Side-chain changes in a nanobody directed at a TerB family protein

The starting design is a nanobody (VHH) of 116 residues, set against a largely helical surface of a TerB family tellurite resistance protein from Chitinophagaceae. All structures here are computed, so every effect on binding is a prediction and not a measurement.

Target sequence: MTTTLQNEQEAAVAILFSCLFSQQAQPGEAQIEQLSRMLVLCARFRGHNLSDMSAKALTLFTQDGAKTLIERAAPLVDPEFRETLFCMICELMTQDGQLPESSSELLGLCALSLGISVELMRGILTTYLLRNRFNVTIIE

Starting design: QLQLVESGGGLVQAGGSMRLSCAASGSVSGYVMGWHRQAPGKQRELVAAIKVGITTVDDSVKGRFTISRDNTKNTVYLQMNSLKVEDTAVYYCARYSNFLGKKNYWGQGTQVTVSS

The predicted pose of the binder on its target:
């Protein structure tokens, strides 16, 4: 009956979808498709049902809120995968070439919770902001 | 302040169907929206939630209840089919806060009573 994280895949998906669920101004469908493609191409998720994990992530988000969920989930992610996961989060969160203050605070929480150094975080964010600054944003 | 107003509740026979509506005074687009219910003597529990084509429903209502939204009308729906006496509760609409805003918005609730 109690909804809880059962494995690292659910934890990683919970973090990614918490970031997506916390965004207010973004059209979500394009980001969901981008996230789906990232997960399909990632061997760590082979054999796992994305639909089930995303629905579970939404339930957990409504129960705990993004901050508590991210803090609870991050320790479940294999240390070997945490830096790659942070890159995926940054790619998702900077798709429109912008990083509002609320998103910056969320990324800071993710970096802290996943053990990402400040130097690495800044390098990754700078790279994605440069890559994405001319992207087109479609508002639905 | 955002206001959420539920409607569509009432008395229904077991096995019947009912659709709840939640009209928002502001935008629902881009937010997680949800339905909770509270039966007499029980804690409020999540029934269903939705954001951008992702939905979740409680196991007790899976296959029977469907959440949907109409962003042009700023309205969220809960379609309830195959109703059971156990579904009797006050149903509340919610709009969940962004990451740093810790306060959710709640409606006043609408009573659903399922008779056998």
């Amino acid at each position: 009956m109690t909804t809880t994280l059962q494995n690292e895949q659910e934890a990683a998906v919970a973090i990614l979808f918490s970031c997506l669920f916390s965004q207010q101004a973004q059209p979500g469908e394009a980001q969901i498709e981008q996230l789906s493609r990232m997960l399909v191409l990632c061997a760590r998720f082979r054999g796992h049902n994305l639909s089930d994990m995303s629905a579970k992530a939404l339930t957990l988000f409504t129960q705990d809120g993004a901050k508590t969920l991210i803090e609870r989930a991050a320790p479940l992610v294999d240390p070997e995968f945490r830096e790659t996961l942070f890159c995926m989060i940054c790619e998702l969160m900077t798709q429109d070439g912008q990083l509002p203050e609320s998103s910056s605070e969320l990324l800071g929480l993710c970096a802290l919770s996943l053990g990402i150094s400040v130097e690495l975080m800044r390098g990754i964010l700078t790279t994605y902001l440069l890559r994405n600054r001319f992207n087109v944003t479609i508002i639905e | 302040q955002l206001q959420l107003v539920e409607s569509g509740g009432g008395l229904v026979q077991a096995g019947g169907s009912m659709r709840l509506s939640c009209a928002a005074s502001g935008s629902v687009s881009g937010y997680v929206m949800g339905w909770h219910r509270q039966a007499p003597g029980k804690q409020r529990e999540l029934v269903a939630a939705i954001k951008v084509g992702i939905t979740t429903v409680d196991d007790s209502v899976k296959g029977r209840f469907t959440i949907s939204r109409d962003n042009t009308k700023n309205t969220v729906y809960l379609q309830m089919n195959s109703l059971k006496v156990e579904d009797t509760a006050v149903y509340y609409c919610a709009r969940y806060s962004n990451f740093l805003g810790k306060k959710n918005y709640w409606g006043q609730g609408t009573q659903v009573t399922v008779s056998s």

Residues are numbered sequentially along each chain, without an antibody numbering scheme. In the binder's CDR1, Val32 rests against target Phe21, Leu58 and Phe61, and Tyr31 forms a hydrogen bond with target Gln24. In CDR2, Lys51 bonds to the target backbone at Leu20, Phe21 and Gln23, while Ala49, Val52 and Ile54 cover nearby surface that includes target Phe17, Ile32 and Leu58. The binder's Thr56 and framework Leu46 both meet target Thr59. In CDR3, Tyr96 lies on target Thr62 and Asn98 on target Gln24, while Phe99 and Leu100 reach the helix bearing target Glu105, Leu106 and Leu109. Each trial is compared with the baseline, the best design up to that point.

1. With Val32Pro + Tyr96Asn, predicted binding comes out weaker than for the baseline. The variant cannot be placed on the target with confidence, so its contacts are unknown. Proline may distort the backbone that presents Val32 to target Phe21, Leu58 and Phe61, and asparagine lacks the ring that Tyr96 lays on target Thr62. Either change could be responsible, and neither is kept.

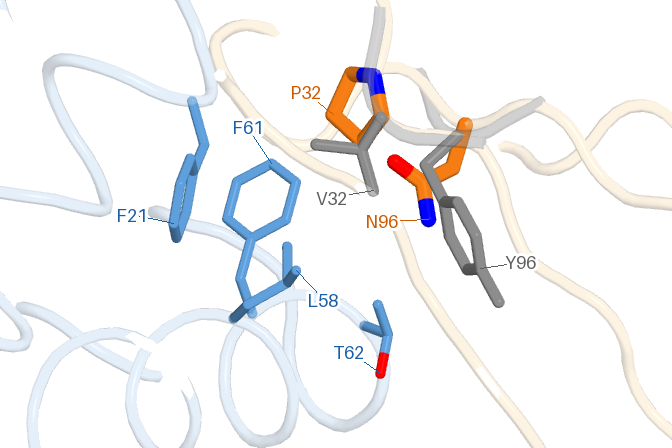
The Val32Pro + Tyr96Asn variant is laid onto the earlier design's pose, with old side chains in gray, new ones in orange and target Phe21, Leu58, Phe61 and Thr62 in blue. Throughout, dashed lines are the polar contacts of just the one model drawn; a bond that most other predictions lack is treated as absent in the text.

2. When Lys51Phe + Val52Ile is introduced, the modelled complex is much tighter. Phe51 gives up the lysine's hydrogen bonds to the target backbone and nestles against target Leu20, Phe21 and Ile32. Ile52 keeps the valine's contacts with target Gly28, Glu29 and Ile32 and adds target Pro27. Elsewhere, binder Tyr31 loses its bond to target Gln24, and binder Ile54 leaves target Phe21. Covering nonpolar surface without having to bury a charge plausibly outweighs these losses, though this trial cannot divide the credit. Both changes enter the baseline.

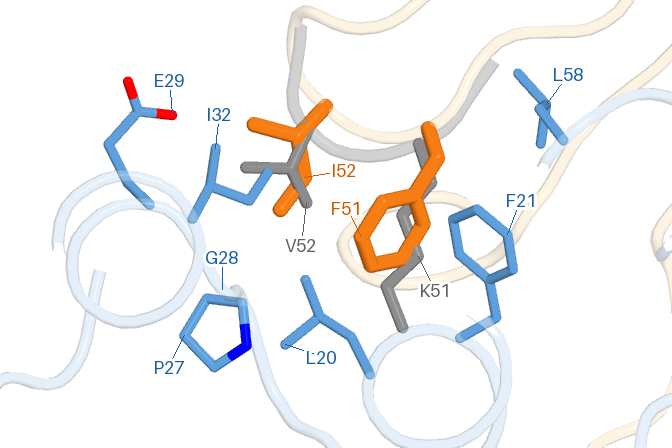
Lys51Phe + Val52Ile is shown with target Leu20, Phe21, Pro27, Gly28, Glu29, Ile32 and Leu58.

3. The binder bearing Phe51Val + Thr56Asp is predicted to underperform the baseline by a wide margin. Val51 touches target Phe17, Phe21 and Leu58 but no longer reaches target Leu20 or Ile32. Asp56 retains a hydrogen bond to target Thr59 and contact with target Ala55, yet loses the threonine's packing against target Leu58 and Thr59. Both changes remove nonpolar surface, which may explain the decline, and the pair is dropped.

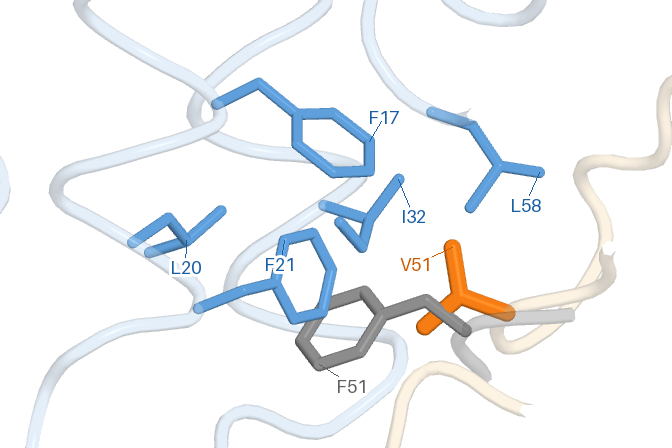
Phe51Val appears among target Phe17, Leu20, Phe21, Ile32 and Leu58.

4. All told, the Ile50Trp + Phe51Met variant is expected to bind the target far more weakly. Binder position 50 only grazes target Leu58 with either side chain. Met51 meets target Phe21 and Pro27 but gives up target Leu20 and Ile32, while binder Ile54 regains target Phe21. A flexible chain may be a poor substitute for the flat ring, or the bulky tryptophan may disturb the binder itself. The baseline stands.

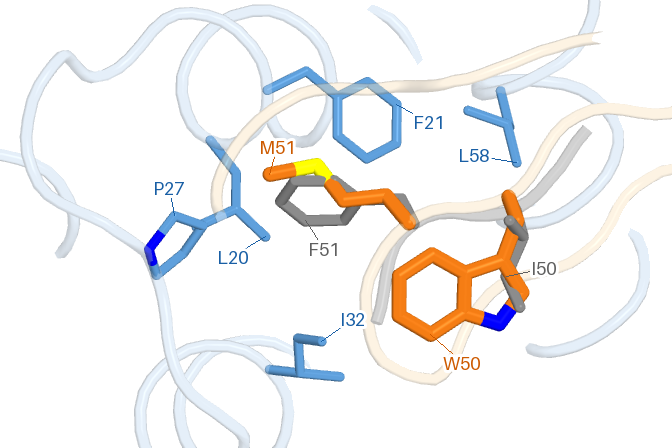
Ile50Trp + Phe51Met is drawn with target Leu20, Phe21, Pro27, Ile32 and Leu58.

5. After Val32Ile + Ile52Asp, the binder is predicted to bind much more loosely. Ile32 of the binder touches the same target residues as the valine. Asp52 loses the isoleucine's packing and brings a negative charge close to target Glu29, where repulsion is likely. Among other shifts, binder Phe51 parts from target Leu20 and binder Ile54 from target Phe17. The charge is a reasonable suspect, but it is not tested alone, and neither change is retained.

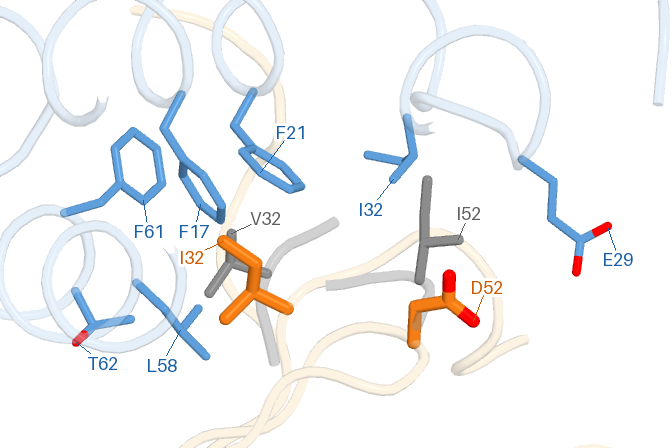
Val32Ile + Ile52Asp is shown beside target Phe17, Phe21, Glu29, Ile32, Leu58 and Phe61.

6. With Val32Ile alone, computed binding comes out far weaker than for the baseline. The side chain still lies against target Phe21, Leu58 and Phe61, and binder Phe51 even gains target Leu58, so the contacts do not explain the loss. One inference is that the site has no room for an extra methyl group. The decline in trial 5 therefore need not come from the aspartate. Valine stays.

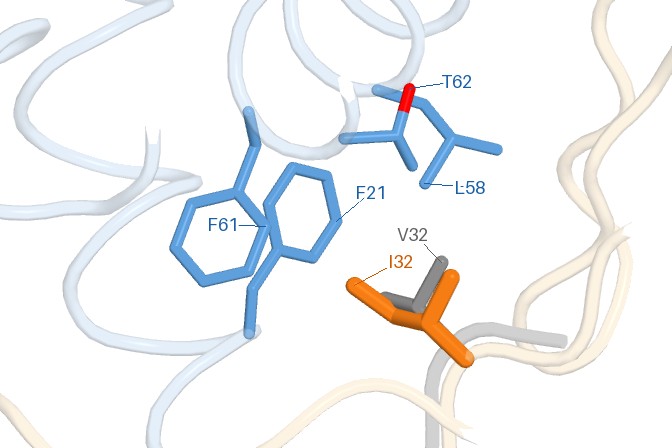
Val32Ile faces target Phe21, Leu58, Phe61 and Thr62.

7. When Phe51Gln + Tyr96Phe is introduced, the predicted complex is weaker. Gln51 keeps target Phe21 but loses target Leu20 and Ile32, although binder Ile52 picks up the contact with that leucine. Phe96 sits on target Thr62 as the tyrosine does. A polar amide on a nonpolar patch seems the likelier cause, but the missing tyrosine hydroxyl may also matter. Both changes are set aside.

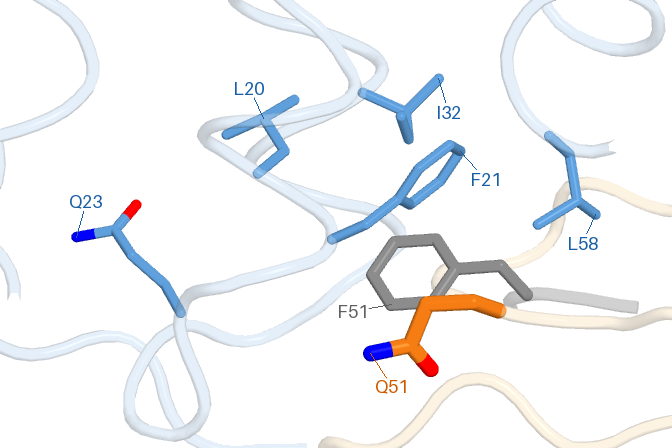
Phe51Gln is seen with target Leu20, Phe21, Gln23, Ile32 and Leu58.

8. The binder bearing Phe99Ser is predicted to outperform the baseline. Phe99 contacts target Ser22, Ala66, Lys67, Leu106 and Leu109, whereas the small, polar serine only brushes target Ser22 and Gln24. Lost contacts do not themselves account for a gain. Perhaps the ring crowds this part of the interface, and serine lets CDR3 settle more comfortably. Ser99 joins Phe51 and Ile52 in the baseline.

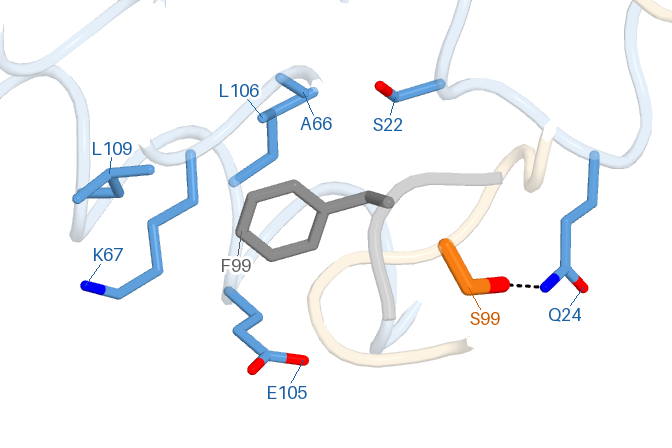
Phe99Ser is shown with target Ser22, Gln24, Ala66, Lys67, Glu105, Leu106 and Leu109.

9. All told, the Val28Ile + Ile52Val variant is expected to bind about as well as the baseline. Binder position 28, in CDR1, makes no lasting contact with the target in either form. Val52 covers target Gly28, Glu29 and Ile32, just as isoleucine does in the current baseline. Both exchanges preserve a branched, nonpolar side chain, consistent with the even result. The baseline is unchanged.

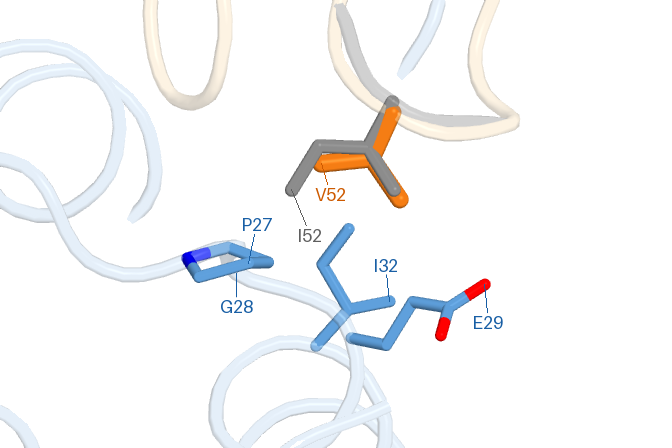
Ile52Val lies beside target Pro27, Gly28, Glu29 and Ile32.

10. After Phe51Ile, the modelled binder holds the target far more loosely. Ile51 contacts target Phe21 and Leu58, leaving target Leu20 and Ile32 without the packing that the ring supplies. Because this change comes alone, it indicates that nonpolar character is not enough at position 51. The length and flat shape of phenylalanine probably matter too, and Phe51 is kept.

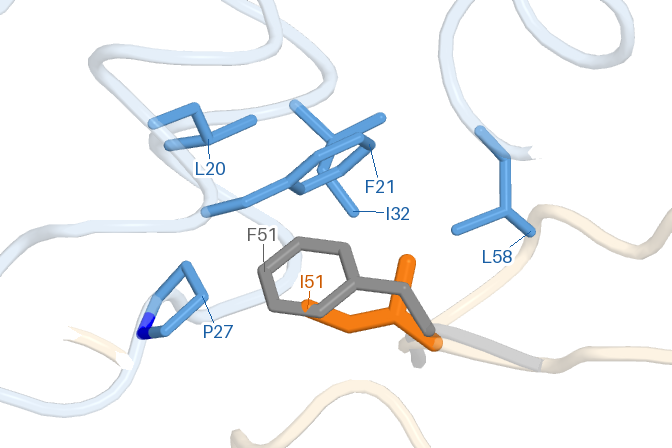
Phe51Ile appears with target Leu20, Phe21, Pro27, Ile32 and Leu58.

11. With Val32Leu + Leu100Asp, predicted binding comes out much weaker than for the baseline. Leu32 keeps target Leu58 and Phe61 but exchanges target Phe21 for Thr62. Leu100, which in the baseline lies against target Lys67, Glu105, Leu106 and Leu109, becomes an aspartate that only skims target Gly65. Several other contacts shift as well. A carboxylate is probably ill suited to a site lined by leucines and a glutamate, though the added bulk at binder position 32 could also be responsible. Neither change is carried forward.

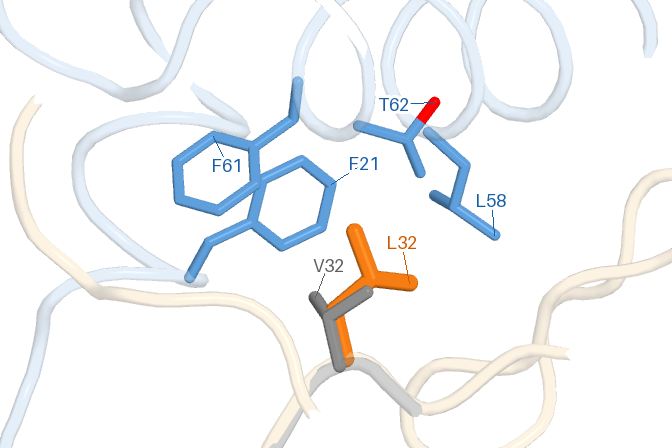
Val32Leu is drawn against target Phe21, Leu58, Phe61 and Thr62.

12. When Val32Met + Ile54Val is introduced, the complex is predicted to be far weaker. No reliable bound arrangement emerges, so any explanation rests on the old contacts. Methionine lengthens the side chain facing target Phe21, Leu58 and Phe61, while valine shortens the one facing target Phe17, Ile32 and Ser54. Crowding at the first site and a gap at the second are both possible. The baseline remains in place.

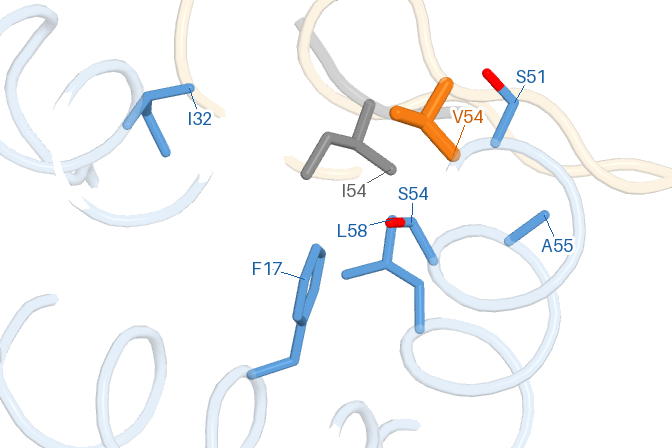
Ile54Val is shown with target Phe17, Ile32, Ser51, Ser54, Ala55 and Leu58.

13. The binder bearing Phe51Tyr + Asn98Ile is expected to underperform the baseline. Tyr51 keeps target Phe21 and Ile32 and adds target Leu58, but its packing against target Leu20 gives way to a hydrogen bond with that residue's backbone. Ile98 touches target Ser22, as the asparagine does. The new bond may not repay the cost of taking a hydroxyl out of water, or isoleucine may suit the polar target loop less well. The pair is not adopted.

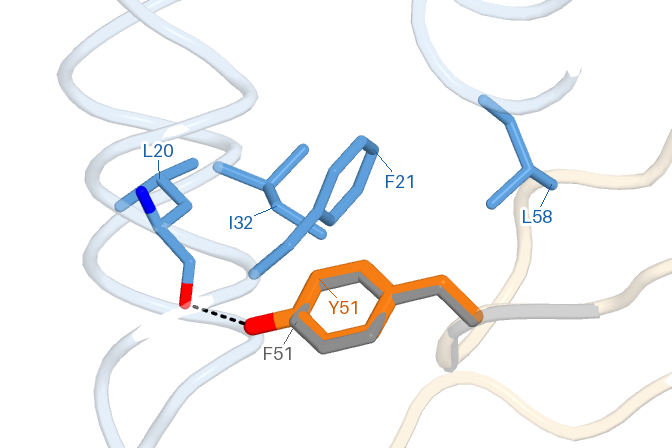
Phe51Tyr sits among target Leu20, Phe21, Ile32 and Leu58.

14. All told, the Thr56Arg variant is computed to bind the target much more weakly. Thr56 fits against target Ala55, Leu58 and Thr59 and forms a hydrogen bond with the last of these. Arg56 keeps only target Ala55, and binder Leu46 also loses target Thr59. Threonine offers a methyl and a hydroxyl close to the backbone, a fit to this helix that a long, charged side chain apparently cannot reproduce. Threonine is retained.

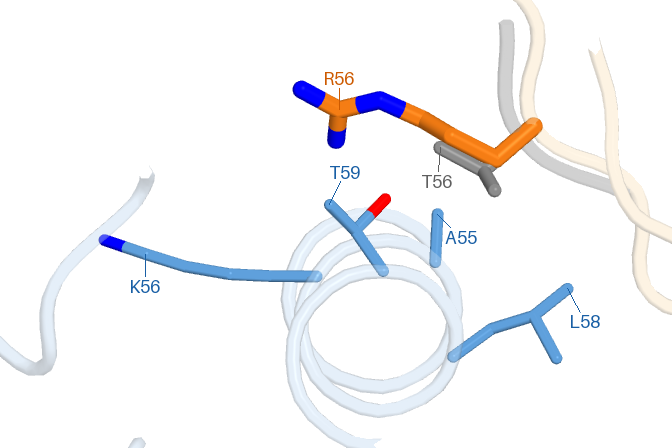
Thr56Arg faces target Ala55, Lys56, Leu58 and Thr59.

15. After Asn98Glu + Leu100Arg, the binder is predicted to bind far more loosely. Glu98 keeps target Ser22, adds target Phe61 and bonds to the backbone of target Ala66, and binder Tyr31 and Ile54 also gain contacts. Arg100, however, barely reaches target Glu105 and loses the leucine's hold on target Lys67, Leu106 and Leu109. That lost nonpolar packing plausibly outweighs the gains, although confining a glutamate at the interface may carry its own cost. Both changes are dropped.

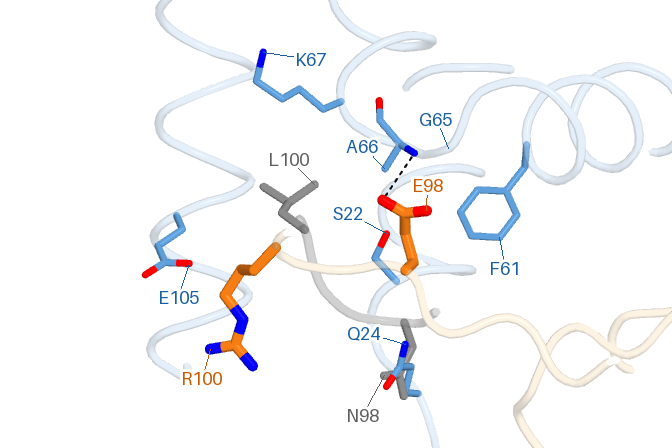
Asn98Glu + Leu100Arg is shown with target Ser22, Gln24, Phe61, Gly65, Ala66, Lys67 and Glu105.

16. With Ile52Val alone, computed binding comes out about equal to the baseline. Either side chain covers target Gly28, Glu29 and Ile32, so the extra methyl group seems to add little. Since this change undoes half of trial 2 at no evident cost, it points to Lys51Phe as the main source of that gain. Ile52 stays in the baseline.

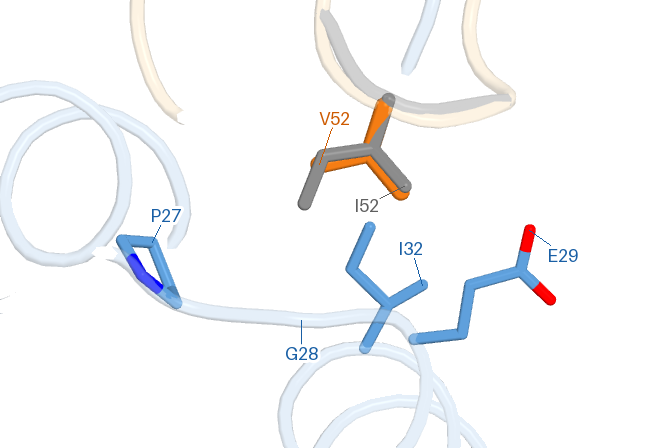
Ile52Val is drawn next to target Pro27, Gly28, Glu29 and Ile32.

17. When Val28Ile is introduced by itself, the modelled complex is about as tight as before. Neither valine nor isoleucine engages the target consistently at this position, so a conservative exchange presumably has little to act on. The result agrees with trial 9, and Val28 is kept.

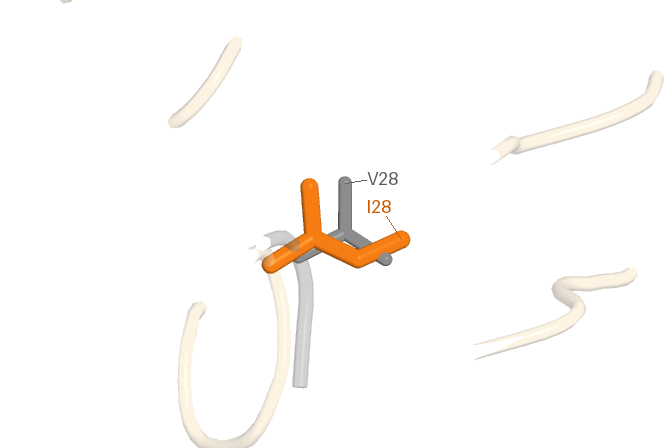
Val28Ile is shown with no target residue near enough to be drawn.

18. The binder bearing Thr55Tyr + Thr56Phe is predicted to fall far short of the baseline. Binder position 55 makes only glancing contact with target Ala55 and Leu58, before and after. Phe56 still rests on target Thr59 but loses the hydrogen bond, along with the packing against target Ala55 and Leu58, and binder Leu46 parts from target Thr62. The contacts suggest position 56 as the cause, though Tyr55 may contribute. Neither change is kept.

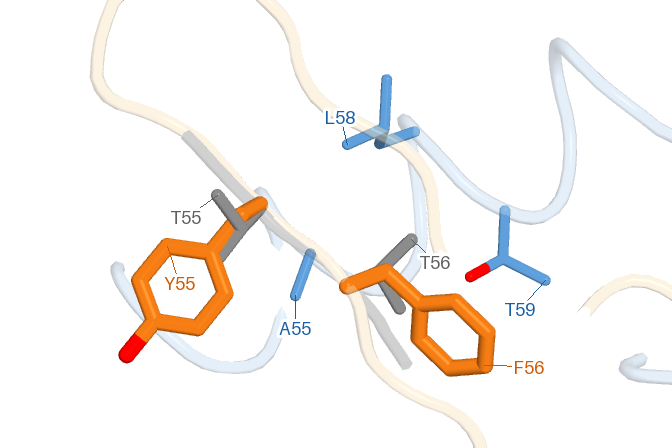
Thr55Tyr + Thr56Phe appears beside target Ala55, Leu58 and Thr59.

The best design overall is the one from trial 8. It carries Lys51Phe + Val52Ile + Phe99Ser, has a confidently modelled interface, and is predicted to bind far better than the starting design.

Final design: QLQLVESGGGLVQAGGSMRLSCAASGSVSGYVMGWHRQAPGKQRELVAAIFIGITTVDDSVKGRFTISRDNTKNTVYLQMNSLKVEDTAVYYCARYSNSLGKKNYWGQGTQVTVSS

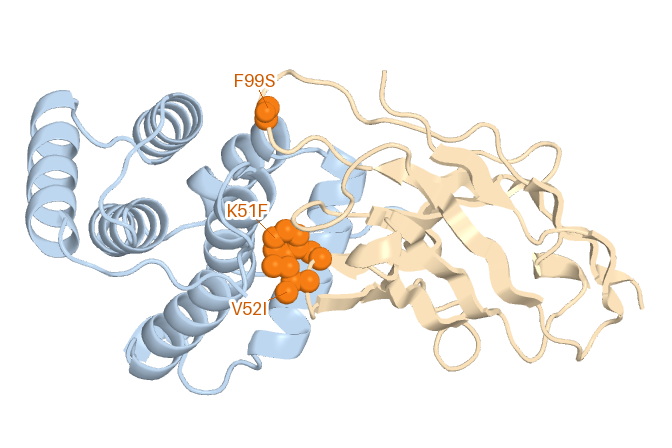
The whole final complex is shown with the target in pale blue, the binder in pale orange and the side chains that differ from the start as orange spheres.

Against this target, the predictions favor closely fitted nonpolar side chains over the surface formed by target Phe17, Leu20, Phe21, Ile32, Leu58 and Phe61. At binder position 51 they favor phenylalanine, which spans target Leu20, Phe21 and Ile32. Isoleucine is much poorer there, and variants with valine, methionine, glutamine or tyrosine also lose ground, although each carries a second change. At binder position 32 they favor valine, with even isoleucine disfavored, and at position 56 threonine, which both packs against the helix and bonds to target Thr59.

Binder position 52 accepts valine or isoleucine, as does position 28 outside the interface. In CDR3, serine is preferred to phenylalanine at position 99, and leucine at position 100 appears to suit the patch around target Leu106 and Leu109. The binder's Leu46, Ala49, Ile54, Tyr96 and Asn98 complete the interface, but none is varied alone. The predictions argue against added bulk at binder positions 32 and 56, against giving up the phenylalanine at 51 and, on the less certain evidence of paired changes, against a negative charge near target Glu29 or a charge of either sign at binder position 100.